Reading a minibinder's interface with a Tox-URI2 domain protein

The binder covers a helical stretch of the target and the loop at the end of its chain, a surface where lysines and arginines mingle with aromatic side chains. The target is a Tox-URI2 domain-containing protein from Bacillales, and the 90-residue binder meets it mainly through its own fourth helix. All structures and outcomes here are computed predictions, plausible but untested by experiment.

Target sequence: MNHGYEIYTKSGGKKNVVKVGISAGRLNKNGSSRRANKQVRKWNKQAGYEKYKSRVVQKKLKGRSKALRWEQGHVNRVYLKKAKLNKHRRPTPQKWRWY

Starting binder, which is the first lead: MSELEKQKERLFKAFNKAYKEAGGKFPDIYDEFLKIVKEAKSKREMMNRLKKYQDDIYEKHGGEPSRSLMLVMVEFQNAIDEVFSDEFDQ

Predicted complex (target, then binder):
Amino acid sequence: MNHGYEIYTKSGGKKNVVKVGISAGRLNKNGSSRRANKQVRKWNKQAGYEKYKSRVVQKKLKGRSKALRWEQGHVNRVYLKKAKLNKHRRPTPQKWRWY
Amino acid sequence: MSELEKQKERLFKAFNKAYKEAGGKFPDIYDEFLKIVKEAKSKREMMNRLKKYQDDIYEKHGGEPSRSLMLVMVEFQNAIDEVFSDEFDQ
């Protein structure tokens, strides 16, 4: 069972999604992603302040194929909503989709 | 009820949600997506016709549709993926 998450910044009250990700790991009791929280802690340490935050945006992604499809779709969505994705490597935003 | 008919029902609901979330833009495209789903006699036919229609839209706009149109197209594709993702996990 997988979940999908965002890592984002807020500057002047404006949210920017810097990364979209998926994880097979369990959620914490508060519903947060252990994988996303680990990455956020690493990046905040490098930044020297609490610059990055995370949230779980999709739960119950059964199977890797479903999770990967969700990840591509969500990347495409936030990209078209002008997210910078400036810490995101894969998958890249697509104008054309694969089946 | 056949599996295809169940998938069509799920897809009708998902398209309606996607259309509303995209702001109710491009109703002619929405209607054509619904028409393709309604008319298809197999999943293979449905997916081929949906893909071809999406391809035709992109080609009509030189591979560079407006951002509003691309967002609508992405939301409809996400709806297709949601309904059919269970079949990709076999």

Every substitution is made in the binder, on the current lead.

Is the binder worse after changing glutamate 75 to arginine and aspartate 89 to methionine? Yes, predicted binding is far worse, with no reliable pose. Binder Glu75 forms a salt bridge with target Arg77, whereas Asp89 only grazes the target. Facing arginine with arginine probably causes repulsion, though neither substitution is tested alone.

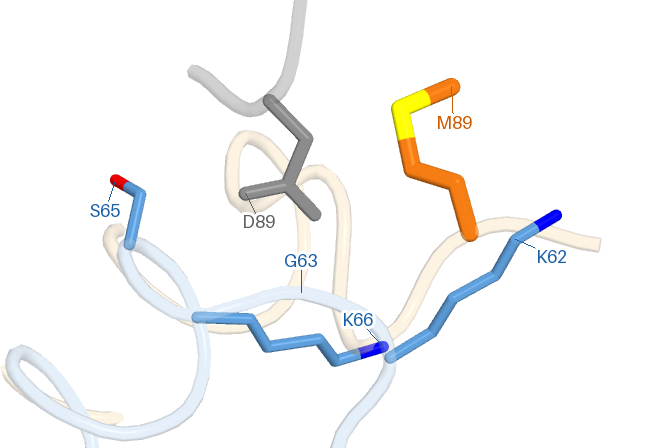
Aspartate 89 to methionine, overlaid on the earlier pose near target Ser65 and Lys66, with the old side chain gray, the new one orange and target residues blue. Here and below, any dashes link polar atoms that lie close in one sampled model; the text follows the consensus of the predictions, so the two can differ.

Does lysine 51 to methionine make the binder stick better? No, predicted binding is far worse, and the binder finds no convincing placement. Its Lys51, in the third helix, has no stable target contact here, so the contacts leave this unexplained.

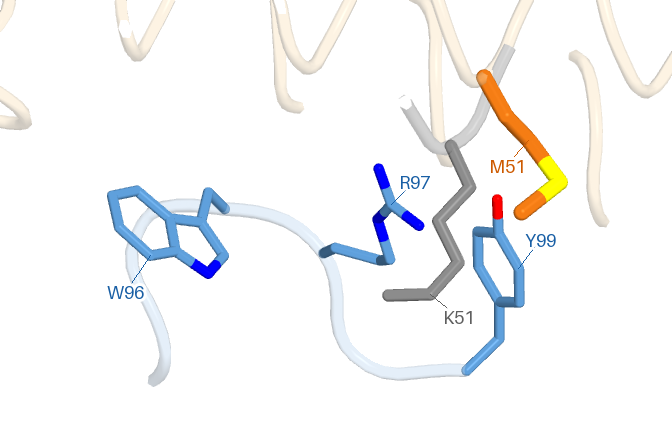
Lysine 51 to methionine, with target Trp96, Arg97 and Tyr99.

What outcome follows from leucine 71 to methionine? Modelled binding is impaired, and the pose becomes uncertain. Binder Leu71, in the fourth helix, rests against target Leu80 and Lys81. Methionine is also hydrophobic, but its flexible, unbranched chain may fit less snugly.

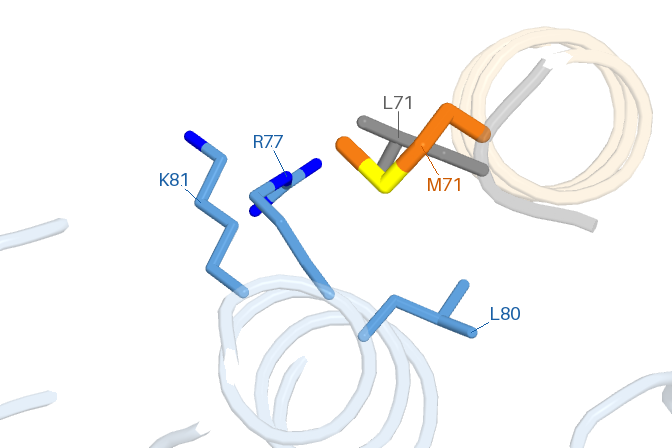
Leucine 71 to methionine, with target Arg77, Leu80 and Lys81.

Would tyrosine 58 to tryptophan with glycine 63 to arginine leave binding unaffected? No, it is predicted to drop, with no dependable pose. Both original residues, in the binder's third helix and the following loop, just brush target Lys95. Extra bulk, or positive charge near that lysine, could be responsible.

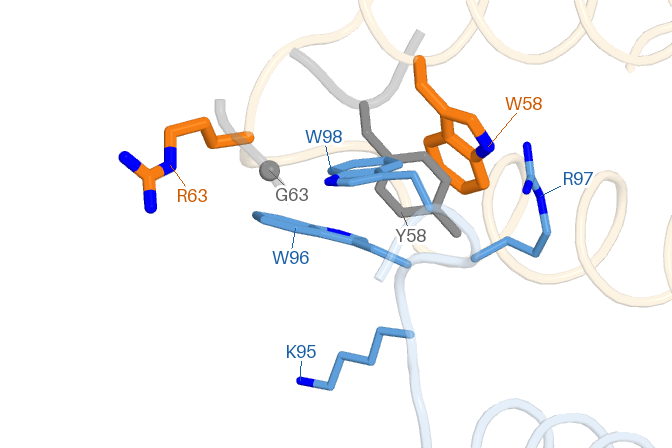
Tyrosine 58 to tryptophan and glycine 63 to arginine, with target Lys95, Trp96, Arg97 and Trp98.

Is the binder worse after aspartate 86 to leucine? Yes, the model expects weaker binding and cannot settle on a pose. Binder Asp86, late in the fourth helix, forms a salt bridge with target Lys66, which uncharged leucine cannot supply.

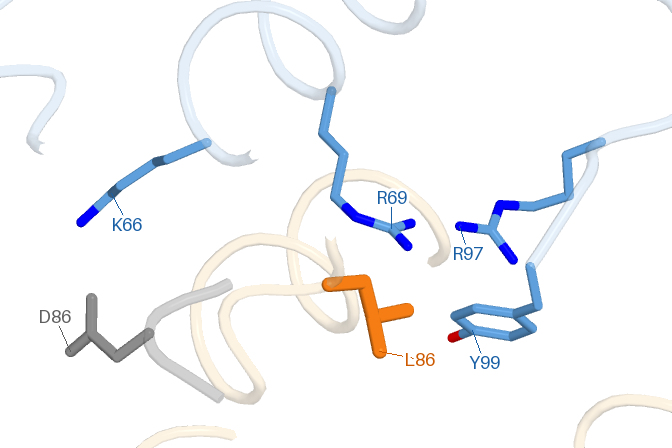
Aspartate 86 to leucine, overlaid on the earlier pose near target Lys66 and Arg69.

Do glycine 24 to lysine and glutamate 82 to methionine help the binder stick? Yes, predicted binding improves, and this variant becomes the current lead. The binder's loop position 24 makes no lasting target contact either way, nor does its Glu82. Met82, however, packs against target Lys66, Arg69 and Trp70, with a backbone hydrogen bond to Lys66. Methionine is the likelier contributor, since it suits an aromatic ring and the hydrocarbon stems of basic side chains.

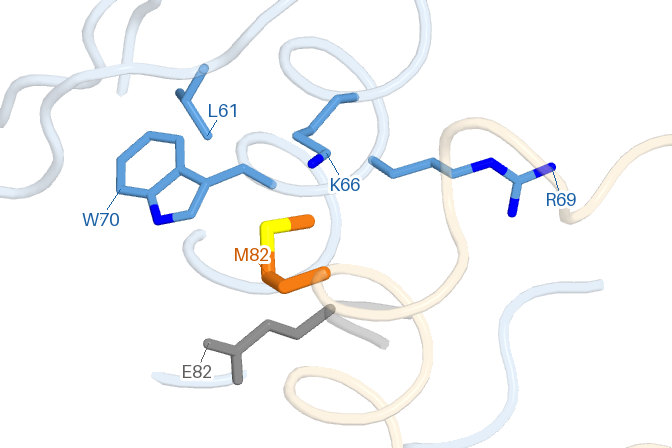
Glutamate 82 to methionine, with target Leu61, Lys66, Arg69 and Trp70.

How does binding fare with lysine 51 to glutamate, arginine 67 to leucine and serine 85 to tyrosine? It is predicted to be severely impaired, with no trustworthy pose. Binder Lys51 has no firm contact, but Arg67 hydrogen-bonds to the backbone of target Leu80, which a leucine side chain cannot do. Binder Ser85 lies against target Lys66, where tyrosine may be crowded. The blame cannot be divided.

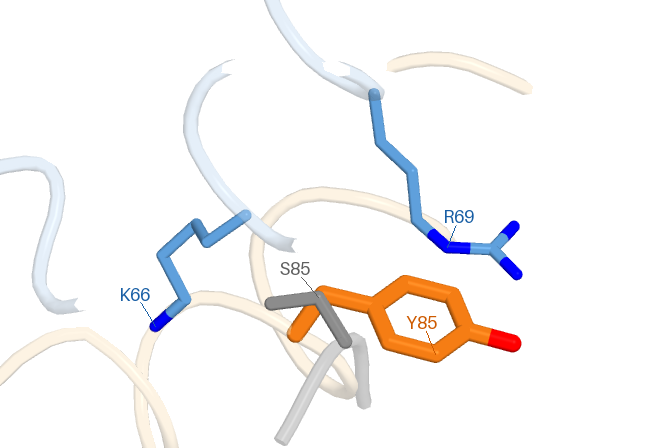
Serine 85 to tyrosine, overlaid on the earlier pose near target Lys66 and Arg69.

Is it true that serine 85 to glutamate leaves binding unaffected? No, computed binding falls. Serine packs against target Lys66, while glutamate only skims target Lys62 and Lys66. Despite the attractive charge no salt bridge appears, suggesting that a small side chain fits better.

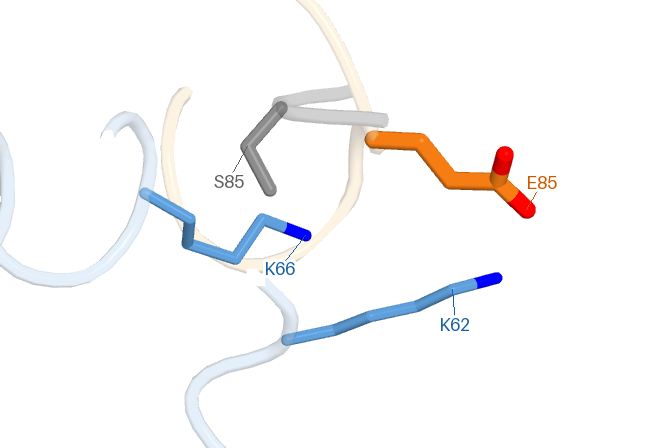
Serine 85 to glutamate, with the old binder overlaid on the new pose near target Lys62 and Lys66.

Does aspartate 81 to isoleucine make a worse binder? No, it is predicted to bind better and becomes the current lead. Binder Asp81 forms salt bridges with target Arg69 and Arg97 in the starting design, but by now only grazes target Arg69 and Tyr99. Isoleucine packs against both and against target Trp98. Covering these aromatics apparently outweighs some packing lost at binder Arg67, Leu71 and Met82.

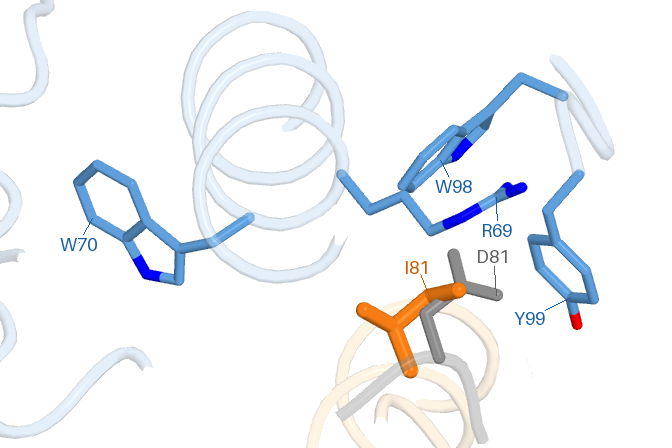
Aspartate 81 to isoleucine, with target Arg69, Trp70, Trp98 and Tyr99.

Would glutamine 54 to leucine, methionine 73 to leucine and valine 74 to isoleucine tighten the hold? No, modelled binding worsens. Binder Gln54 hydrogen-bonds with target Trp96 and Tyr99, and binder Met73 packs on that tryptophan, but neither leucine keeps a stable contact. Binder Ile74 retains target Asn76 and Leu80 while losing Arg77. A looser grip on the target's terminal loop is a plausible cause.

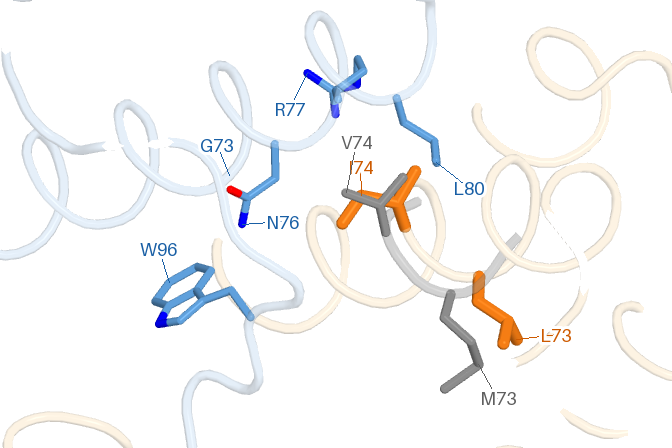
Valine 74 to isoleucine and methionine 73 to leucine, with target Asn76, Arg77, Leu80 and Trp96.

What comes of lysine 51 to methionine, valine 74 to isoleucine and isoleucine 81 to asparagine? Predicted binding is greatly impaired. Binder Lys51 now lies against target Arg97 and Tyr99, whereas methionine makes no lasting contact. Binder Ile74 again misses target Arg77, and polar Asn81 keeps only target Trp98. The thinner packing probably matters, though no single substitution is isolated.

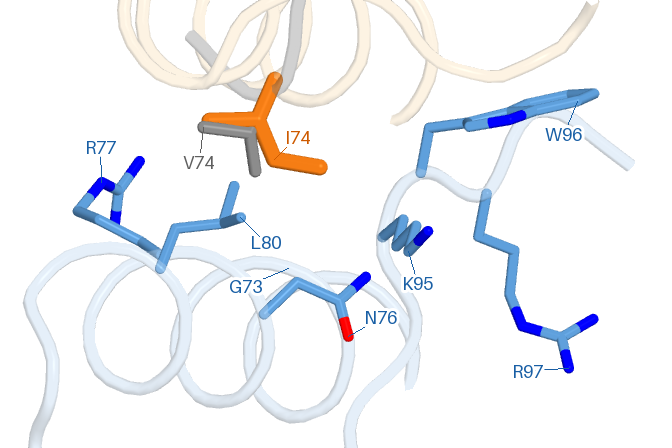
Valine 74 to isoleucine, with target Asn76, Arg77 and Leu80.

Is binding indifferent to leucine 71 to tyrosine, methionine 82 to glutamate and aspartate 89 to glutamate? No, it is expected to drop sharply. Binder Tyr71 keeps target Leu80 and adds Lys81, but binder Glu82 gives up methionine's packing on target Leu61, Lys66 and Trp70. Binder Glu89 also loses aspartate's hydrogen bond to target Ser65. The result is consistent with position 82 favoring a hydrophobic chain.

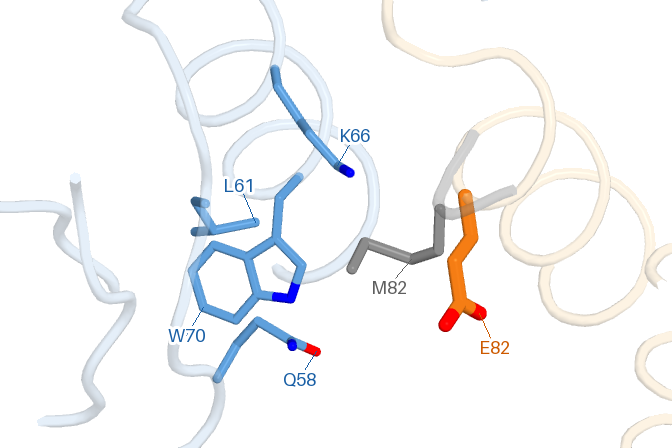
Methionine 82 to glutamate, with target Leu61, Lys66 and Trp70.

Is the binder worse with methionine 47 to phenylalanine, leucine 71 to aspartate and asparagine 78 to arginine? Yes, predicted binding is far worse, and no clear pose emerges. Binder Met47 only brushes target Tyr99, but Leu71 packs on target Leu80, a poor partner for aspartate. Binder Asn78 hydrogen-bonds to the backbone of target Gly73, where arginine may lack room.

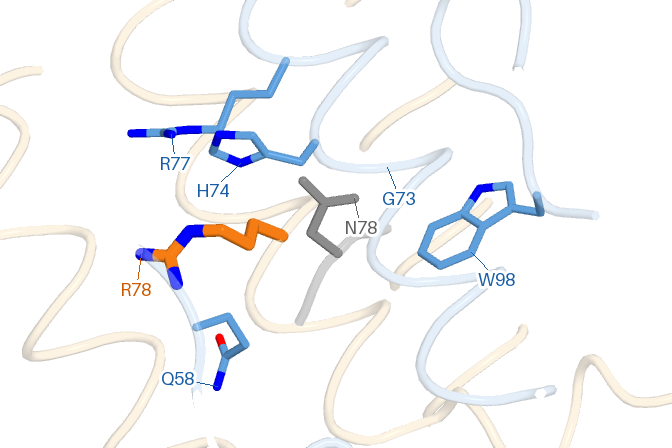
Asparagine 78 to arginine, with target Gly73, His74 and Arg77.

Do tyrosine 58 to valine, isoleucine 81 to glutamate and aspartate 86 to glutamine improve the grip? No, computed binding is much weaker. Binder position 58 still packs on target Trp96, and position 86 loses only a glancing contact. Binder Glu81, though, merely skims the target's Arg69, Trp98 and Tyr99, which isoleucine packs against, making it the leading suspect. Binder Arg67 also loses its hydrogen bond to target Leu80.

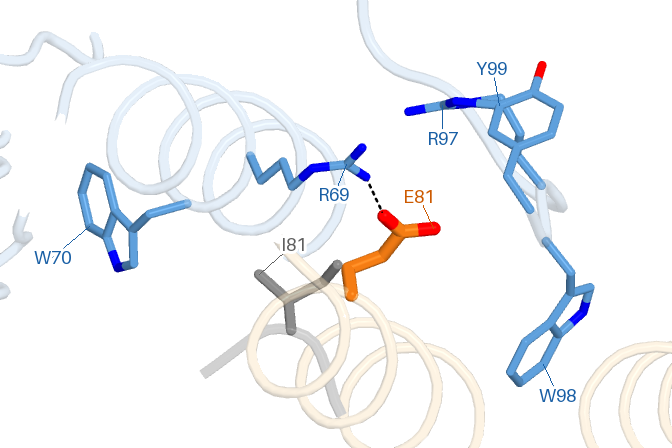
Isoleucine 81 to glutamate, with target Arg69, Trp98 and Tyr99.

How would you characterise the effect of isoleucine 57 to valine, methionine 82 to leucine and phenylalanine 88 to tyrosine? Predicted binding is impaired. The binder's shorter Val57 loses target Trp96, and its Tyr88 keeps target Arg69 but loses Tyr99. Binder Leu82 meets target Gln58 and hydrogen-bonds to Lys66 through the backbone, but no longer packs on Leu61 or Trp70. Methionine's reach may therefore matter as well as its hydrophobicity.

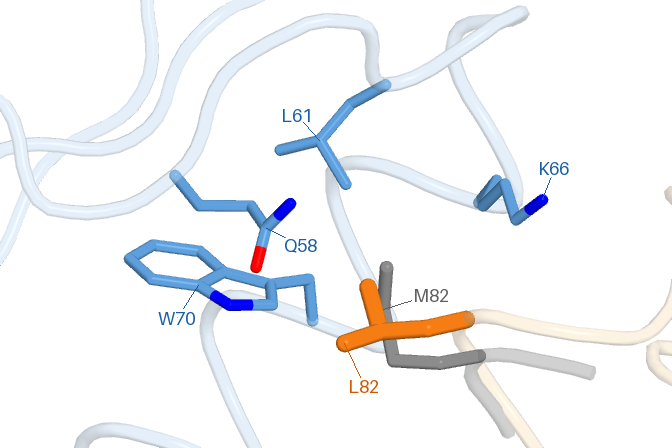
Methionine 82 to leucine, with target Gln58, Leu61, Lys66 and Trp70.

Would arginine 10 to glutamate, lysine 51 to methionine and phenylalanine 88 to leucine leave binding unaffected? No, predicted binding rises greatly, giving a new current lead. Position 10, in the binder's first helix, has no stable target contact either way. Binder Met51 keeps target Tyr99 while removing a positive charge near target Arg97, and binder Leu88 keeps target Arg69 but releases Tyr99. Binder Gln77 and Ser85 gain hydrogen bonds to target Trp98 and Arg69, respectively. Relieved repulsion may help, but Met51 also appears in two much poorer variants, so credit belongs to the combination.

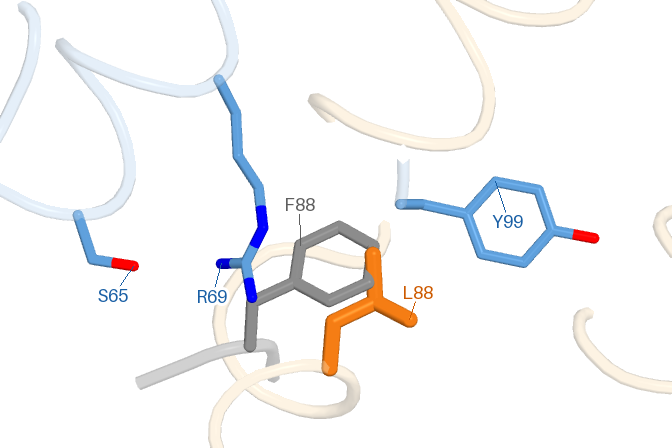
Phenylalanine 88 to leucine, with target Ser65, Arg69 and Tyr99.

This variant is the best overall, with a confidently modelled interface and far better predicted binding than the start. It carries Glu10, Lys24, Met51, Ile81, Met82 and Leu88.

Final binder: MSELEKQKEELFKAFNKAYKEAGKKFPDIYDEFLKIVKEAKSKREMMNRLMKYQDDIYEKHGGEPSRSLMLVMVEFQNAIIMVFSDELDQ

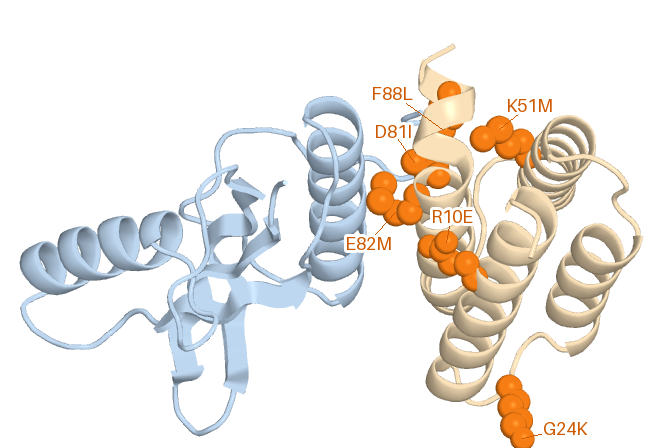
The final complex, with the target pale blue, the binder pale orange and side chains that differ from the start as orange spheres.

For this target, the predictions favor hydrophobic packing from the binder's fourth helix: isoleucine at 81 against target Arg69, Trp98 and Tyr99, long, flexible methionine at 82 against target Trp70, and Leu71 and Val74 against target Leu80. Around these, they favor keeping binder Arg67 and Asn78 for hydrogen bonds to the target backbone, Glu75 opposite target Arg77, and a small serine at 85. The binder's third helix holds the terminal loop, with Gln54 and Tyr58 on target Trp96 and Asp55 paired with target Arg97, while Met51 is favored only in combination.

The predictions argue against adding positive charge beside the target's basic residues, giving up established salt bridges for nothing in return, or placing acids at binder positions 81, 82 and 85 merely because lysines and arginines are nearby. At those positions, close packing appears to count for more than opposite charge.